User: How can a nanobody grip a site that mixes greasy side chains, charged groups and loops with exposed backbone? The target is bacterial DNA-3-methyladenine glycosylase II.

Target sequence: MANLTHRSLRRAASHLATRDRDLRRVLVVHGPPPMWARKPGFRTLIQIILEQQVSLASARAMFRRLTRDIVPFTPKRFLDTGVPGLRSLGVTRQKAAYCVHVAEAVQDGRVDLQAVAKMDDAGAASALTRLKGVGPWTADIYLLMALRRPDVWPSGDIALVQAVTSVKRLRDGSSTEQIAKVADSWRPLRSVAARMMWQHYLAERSGRRPSGRRPDSRRTAGEGT

Starting nanobody: EVQLLESGGGEVQPGGSLRLSCAASGFTLSDYLMSWYRQAPGKQREWVSIILDTGLTVYAESVKGRFTISRDNAKNTLYLQMSSLRAEDTAVYYCARYPDRELRASINDGPEYWGQGTLVTVKP

Modelled complex:
Amino acid sequence: MANLTHRSLRRAASHLATRDRDLRRVLVVHGPPPMWARKPGFRTLIQIILEQQVSLASARAMFRRLTRDIVPFTPKRFLDTGVPGLRSLGVTRQKAAYCVHVAEAVQDGRVDLQAVAKMDDAGAASALTRLKGVGPWTADIYLLMALRRPDVWPSGDIALVQAVTSVKRLRDGSSTEQIAKVADSWRPLRSVAARMMWQHYLAERSGRRPSGRRPDSRRTAGEGT
Amino acid sequence: EVQLLESGGGEVQPGGSLRLSCAASGFTLSDYLMSWYRQAPGKQREWVSIILDTGLTVYAESVKGRFTISRDNAKNTLYLQMSSLRAEDTAVYYCARYPDRELRASINDGPEYWGQGTLVTVKP
């Protein structure tokens, strides 16, 4: 299946809405989800690593600081900066080690990100997860946002778990396996469904309940500003 | 200072029950996503259960139907009620807090703060 474009994303969201009444309600309330597109490459992979375990706002602030101070933003420059330099810019010790490891692997040709972009989803994810600091979640986010793959579901993503239980009105006490089975019904467009679920999640966090939200706004968090 | 203090562990026979408590201080527990994790001897730490900020609960498949996560906001305490315990439930159990605000993270990679753990031993 071809990588998503803005046009195919909108068509896929509409198609999912014909197949799933709950996704139809999400589409009506929030409109088509944003792409959240990123350029494939080292810069984006570093950005996703920095997004681990923090809010999107905090990650954005950190990434802006790094892109300002690490110029050019390349594997070589990360190696020159090293763990101590990254720590001085506010990167945690563990994330700094991950970033340097990724920079080494890319610099040495042990991972070729252009070749990864041409692999199928399983091959791409496998190649990325060989990198220290890149687990299944980070690899899936890269496939979804940088490679625009149409059928990626980041299992165990907390925002997705929250959104699926809310949107599908799941009973209390669900399991992660039950939630994954719900996502299977959205094949082969699970990346579009994930964007719709993230959109719902972010809207609930910024506005609390729908009645407490800005009445005339249908913006997506981080994309509509 | 954020602190998480687990208690309630101990030895129990198969089929028995225990209630674990996690007293939180330095923050309001209901403002954050909270989970239980466990680590069996020689194994990686694994996620057990989460209570979502909506109040809904989600479980690992292996404990669904036997364990119940809950919280008491007045006591700022998270609980794990365990029943029908099995030998494979033997582990150190940890209370964990995720970062505040809008979160994009996996269950396994998400927690920012951890308690010291409390040991649960299910004797054969």
């Amino acid at each position: 299946m071809a990588n998503l474009t803005h046009r195919s994303l909108r068509r896929a969201a509409s198609h999912l809405a014909t197949r799933d009444r709950d996704l139809r309600r999400v589409l009506v309330v929030h409109g088509p989800p944003p792409m959240w597109a990123r350029k494939p490459g080292f810069r984006t992979l570093i950005q996703i690593i920095l997004e681990q375990q923090v809010s999107l706002a905090s990650a954005r602030a950190m990434f802006r600081r790094l892109t300002r101070d690490i110029v050019p933003f390349t594997p070589k420059r990360f190696l020159d900066t090293g763990v101590p330099g990254l720590r001085s810019l506010g990167v945690t010790r563990q994330k700094a080690a991950y970033c340097v490891h990724v920079a080494e692997a890319v610099q040495d040709g042990r991972v070729d990100l252009q070749a990864v972009a041409k692999m199928d989803d399983a091959g791409a994810a496998s190649a990325l997860t060989r990198l220290k600091g890149v687990g299944p979640w980070t690899a899936d986010i890269y496939l979804l946002m940088a490679l625009r793959r149409p059928d990626v579901w980041p299992s165990g993503d907390i925002a997705l778990v929250q959104a699926v239980t809310s949107v599908k009105r799941l009973r209390d006490g669900s399991s992660t396996e039950q939630i994954a089975k719900v996502a299977d019904s959205w094949r082969p467009l699970r990346s579009v469904a994930a964007r719709m679920m993230w959109q719902h999640y972010l809207a609930e966090r910024s506005g609390r309940r729908p009645s407490g939200r800005r009445p005339d706004s249908r913006r997506t968090a981080g994309e509509g500003t | 200072e954020v602190q998480l203090l687990e208690s309630g562990g101990g030895e129990v026979q198969p089929g028995g029950s225990l209630r674990l408590s996690c007293a939180a201080s330095g923050f309001t527990l209901s403002d954050y996503l909270m989970s239980w994790y466990r680590q069996a001897p020689g194994k990686q730490r694994e996620w057990v259960s989460i209570i979502l900020d909506t109040g809904l609960t989600v479980y690992a498949e292996s404990v669904k139907g036997r364990f119940t996560i809950s919280r008491d906001n007045a006591k700022n305490t998270l609980y794990l009620q365990m029943s029908s315990l099995r030998a494979e439930d033997t582990a150190v159990y940890y209370c964990a807090r995720y970062p505040d605000r809008e979160l994009r993270a996996s269950i396994n990679d998400g927690p920012e703060y951890w308690g010291q753990g409390t040991l649960v031993t299910v004797k054969p």

Advisor: It has to cover nonpolar surface while finding partners for the polar groups it shields from water. All structures and outcomes here are computed, not measured. Each candidate is built on and compared with the reference, the best design so far. Numbering runs sequentially along each chain, with no antibody scheme.

User: What does Thr57Leu/Pro99Leu do to the nanobody?

Advisor: It is expected to hurt badly. In CDR2, Thr57 hydrogen bonds through its hydroxyl and backbone to the target loop from Asp172 to Ser174. Leucine has no hydroxyl, and the backbone bond to Ser174 also goes. In CDR3, Pro99 rests against target Gln53 and Val54, whereas leucine finds no stable partner. Either substitution could be responsible.

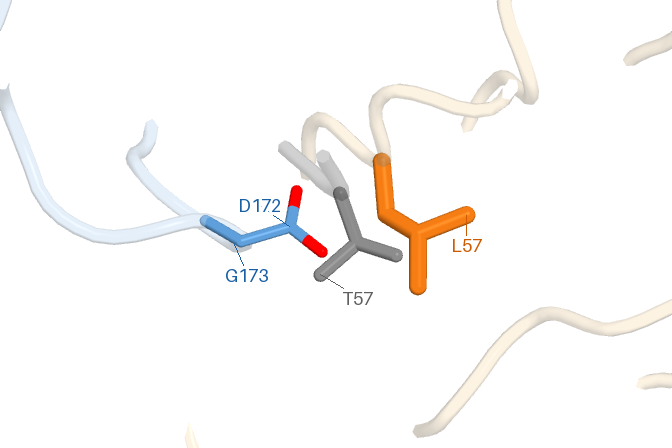
Thr57Leu beside target Asp172 and Gly173, with the old side chain gray, the new one orange and target residues blue. In every panel, a dashed line is a polar contact in that particular model; the description keeps to bonds found in a majority of the models.

User: And Leu56Pro/Val58Tyr?

Advisor: This pair is also expected to hurt greatly. Binder Leu56 lies against target Asp172, which proline only grazes. Tyr58 keeps valine's contact with target Val161 and hydrogen bonds to Thr165, but binder Thr57 loses bonds to the target loop. Proline's rigidity or tyrosine's bulk may distort this CDR2 strand.

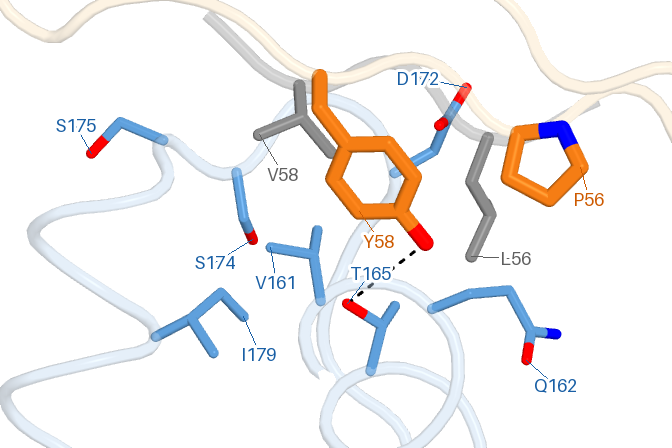
Leu56Pro/Val58Tyr with target Val161, Thr165, Asp172 and Ser174.

User: What about Asp53Glu?

Advisor: It should make little difference, and the reference stays. Either acid at this CDR2 position hydrogen bonds to target Gln162 and forms a salt bridge with Arg205, suggesting room for the extra methylene.

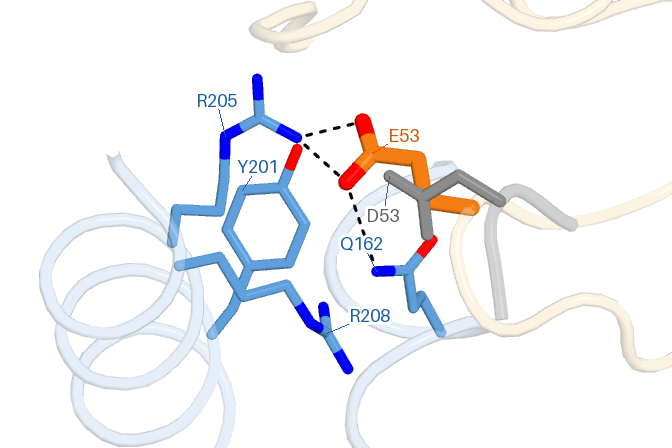
Asp53Glu near target Gln162 and Arg205.

User: How does Ala105Ile/Ile107Thr fare?

Advisor: The predictions have it hurting severely. In CDR3, Ala105 and Ile107 pair backbone to backbone with target Ile158 and Gly156, respectively. That pairing disappears as the nanobody shifts, leaving Ile105 against target Trp36, Trp198 and Leu202, and Thr107 against target Trp137. New packing apparently cannot replace the backbone alignment.

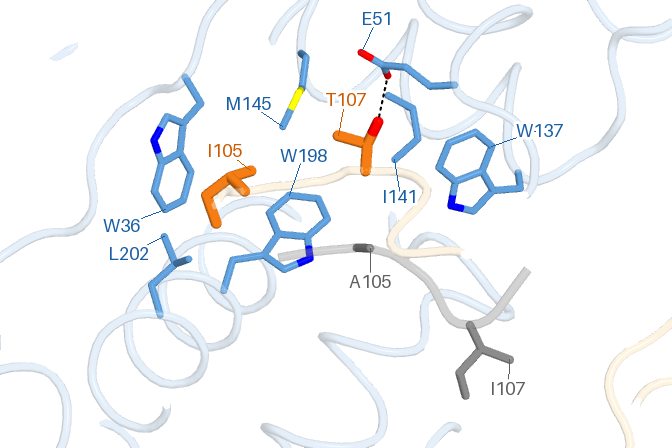
Ala105Ile/Ile107Thr near target Trp36, Trp137 and Trp198, with the old binder overlaid on the new pose.

User: What happens with Leu52Thr/Asp109Ser?

Advisor: Expect it to hurt. Leu52 in CDR2 touches target Gln162 and Thr165, while the shorter threonine reaches only Gln162. In CDR3, Ser109 lacks the bond that Asp109's backbone makes to target Gln53. The pose moves too, so the cause is hard to assign.

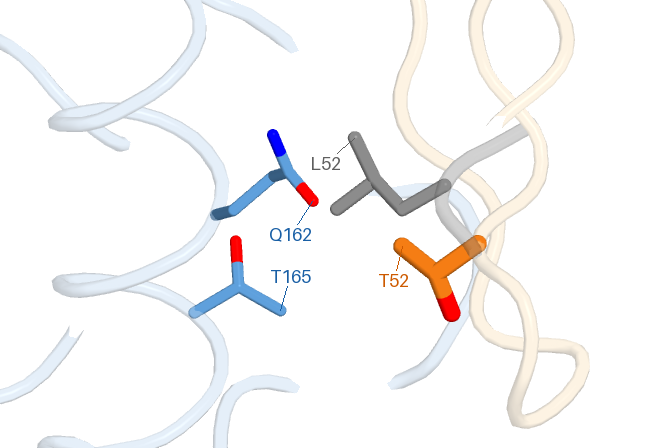
Leu52Thr beside target Gln162 and Thr165.

User: And Ala105Phe/Asp109Ala?

Advisor: This candidate is expected to hurt a great deal. Neither new residue holds a lasting contact, and the backbone bonds to target Ile158 and Gln53 vanish. The nanobody shifts, and its Arg104 leaves target Leu56 and Trp137. Position 105 may need a small residue, though neither bulky replacement appears alone.

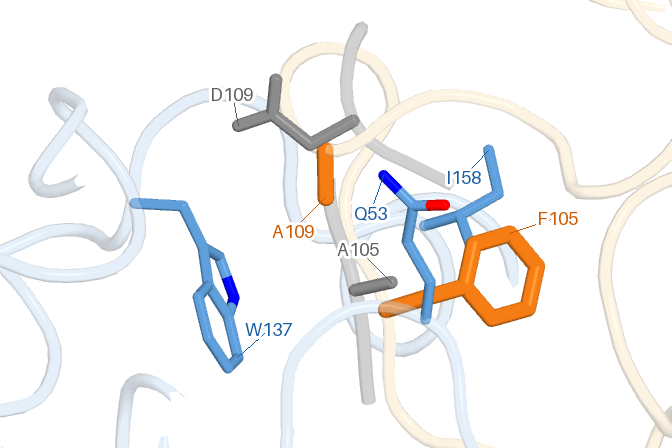
Ala105Phe/Asp109Ala with target Gln53, Trp137 and Ile158.

User: What does Leu52His do?

Advisor: It is expected to hurt. Histidine gains a hydrogen bond to target Gln162 but gives up Thr165, and binder Thr57 loses its backbone bond to target Ser174. Together with the threonine variant, this suggests that nonpolar leucine fits here better than a polar side chain.

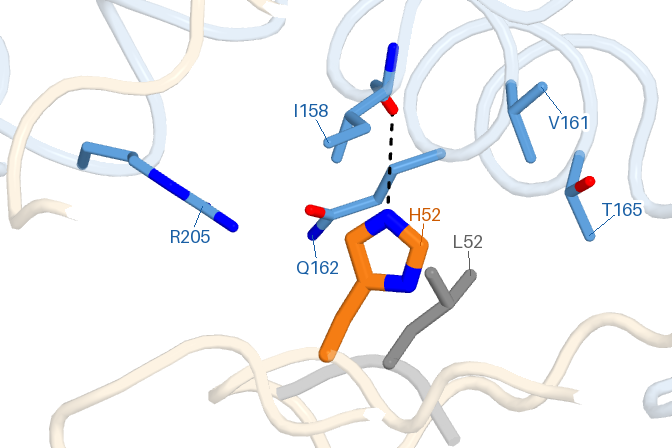
Leu52His among target Ile158, Gln162 and Thr165.

User: How about Arg104Val/Ser106Ile?

Advisor: These substitutions are predicted to hurt. In CDR3, the long Arg104 lies against target Leu56, Trp137 and Met145, while valine merely brushes Trp36. Ile106 trades serine's contact with target Trp137 for Arg38 and Glu51. The pose changes and backbone pairing with target Gly156 and Ile158 is lost, perhaps because beta-branched residues reshape the loop.

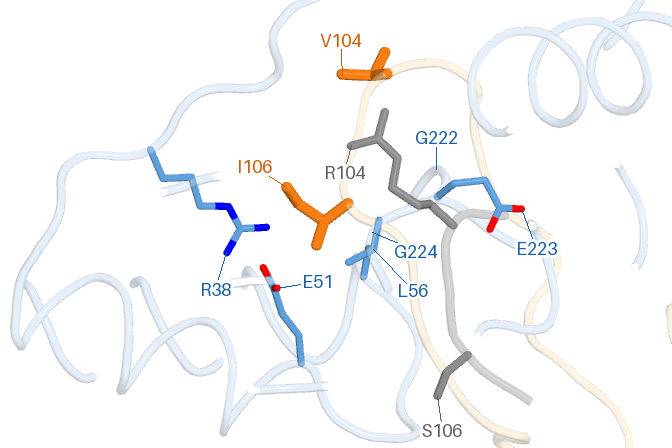
Arg104Val/Ser106Ile near target Arg38, Glu51 and Leu56, with the old binder overlaid on the new pose.

User: And Leu33Ile/Tyr59Arg?

Advisor: The pair is expected to hurt. Ile33 in CDR1 meets target Ile158 more fully than leucine does. However, Arg59 in CDR2 loses tyrosine's backbone pairing with target Thr176, and framework Lys64 loses its hydrogen bond to target Gln178. Those losses plausibly outweigh the added packing.

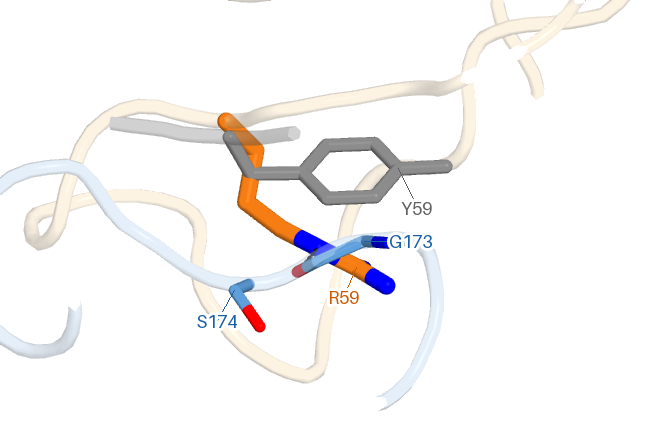
Tyr59Arg beside target Gly173 and Ser174.

User: What about Arg104Phe?

Advisor: It is expected to help, and this candidate becomes the reference. Phenylalanine keeps target Trp137 and Met145 as neighbors and exchanges target Leu56 for Trp198. An uncharged aromatic ring probably suits this greasy pocket better than arginine, whose charge is costly to bury. Binder Asp100 also gains a salt bridge to target Arg205.

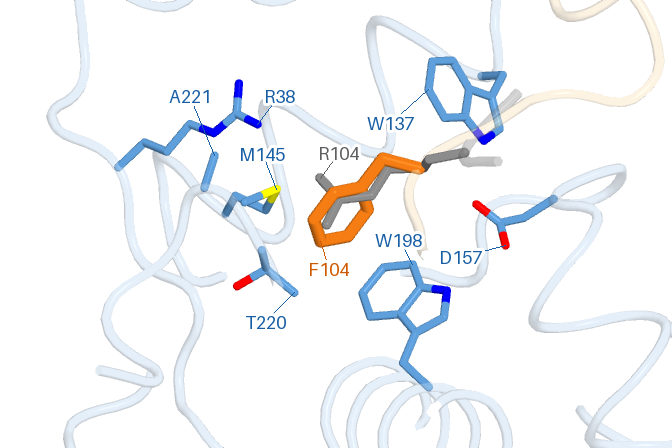
Arg104Phe among target Trp137, Met145 and Trp198.

User: From there, what does Phe104Met/Ser106Tyr do?

Advisor: Expect it to hurt substantially. Methionine touches target Leu56 and Trp198 but leaves Trp137 and Met145. Tyr106 keeps serine's contact with target Trp137 and adds Gly156, while the pose shifts and binder Asp100 parts from target Arg205. A flexible chain may fill the pocket less well than a ring, though tyrosine may share the blame.

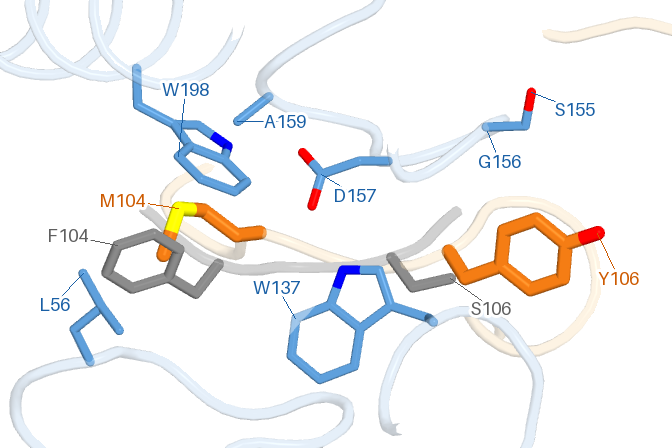
Phe104Met/Ser106Tyr with target Leu56, Trp137, Gly156 and Trp198.

User: And Asp100Arg/Ser106Arg?

Advisor: This is expected to hurt sharply. Asp100 in CDR3 forms salt bridges with target Arg205 and Arg209, whereas arginine puts a positive charge beside Arg205. Arg106 still touches target Trp137, so charge reversal at 100 is the likelier cause.

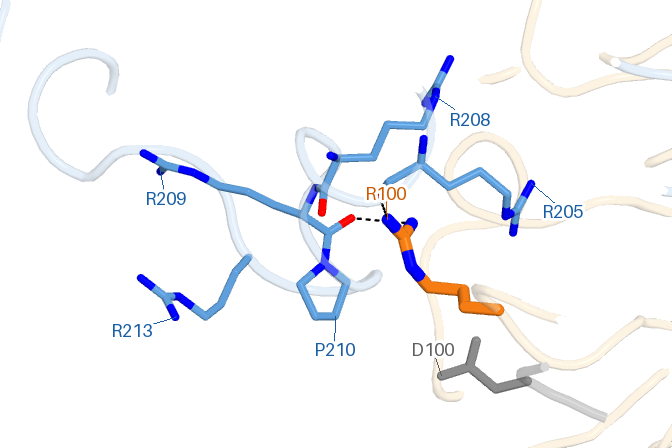
Asp100Arg near target Arg205, Arg209 and Arg213.

User: How does Ser106Tyr/Pro111Asn compare?

Advisor: It is predicted to hurt. Tyrosine again adds contact with target Gly156, and CDR3 position 111 only skims target Gln53 with either residue. Binder Asp53 and Thr54 lose contacts with target Gln162, and binder Pro99 with target Val54. The local contacts do not clearly explain the outcome.

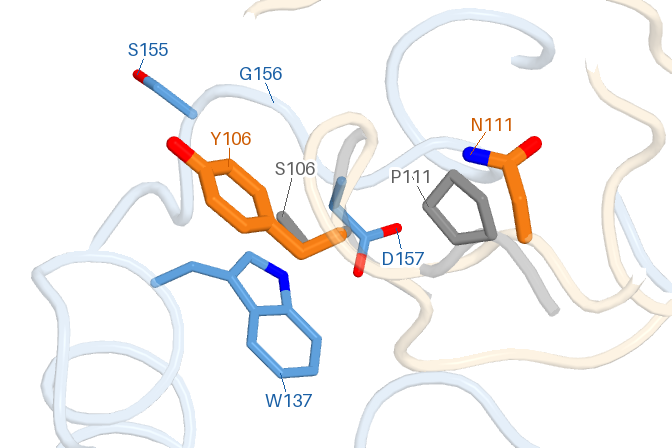
Ser106Tyr/Pro111Asn with target Trp137 and Gly156.

User: What about Leu33His/Asp100Glu?

Advisor: Together they are expected to help, and both carry forward. His33 lies against target Ile158, as leucine does. Glu100 keeps the salt bridge to target Arg209 but drops Arg205 and Arg213. Meanwhile, binder Leu52 reaches target Ile158, binder Thr54 hydrogen bonds to target Gln162, and binder Leu56 meets target Val161. Closer seating of CDR2 may explain the gain, but neither substitution can be credited alone.

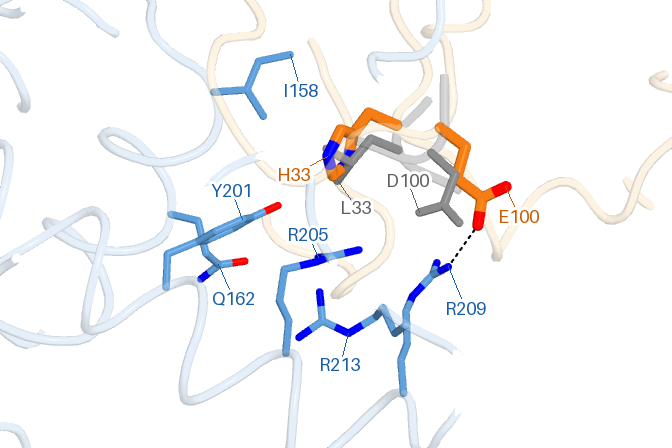
Leu33His/Asp100Glu near target Ile158, Gln162, Arg205 and Arg209.

User: Which design comes out best overall?

Advisor: The one carrying Leu33His/Asp100Glu/Arg104Phe, a combination expected to help greatly relative to the start. Its interface is predicted with confidence.

Final sequence: EVQLLESGGGEVQPGGSLRLSCAASGFTLSDYHMSWYRQAPGKQREWVSIILDTGLTVYAESVKGRFTISRDNAKNTLYLQMSSLRAEDTAVYYCARYPERELFASINDGPEYWGQGTLVTVKP

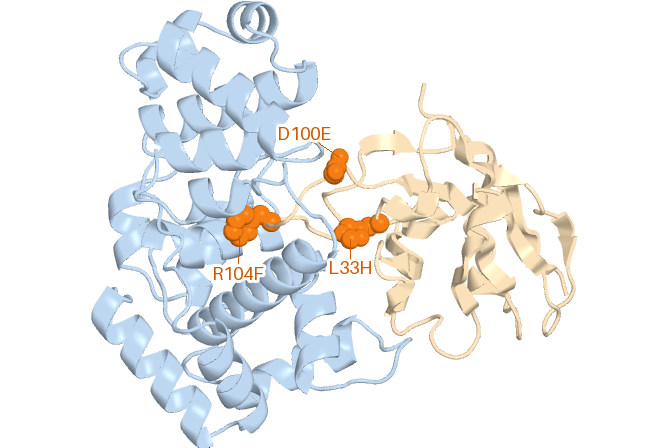
The whole final complex, with the target pale blue, the binder pale orange and side chains that differ from the start as orange spheres.

User: So what does this target want from a binder?

Advisor: In CDR3, the predictions favor an aromatic ring at 104 against target Trp137, Met145 and Trp198, and an acid at 100 facing the target's arginines. They also favor keeping small Ala105 and Ser106 beside nonpolar Ile107, a stretch whose backbone pairs with target Gly156 and Ile158. Binder His33 and Tyr98 help cover that same isoleucine.

In CDR2, they favor leucine at 52, either acid at 53, aliphatic side chains at 56 and 58, and Thr57 and Tyr59 hydrogen bonding along the target from Asp172 to Thr176.

They argue against positive charge at 100, polar residues at 52, bulk at 105 or 106, and substitutions that sacrifice backbone pairing for extra packing. Only positions 52, 53 and 104 are varied alone, so the other preferences are less certain.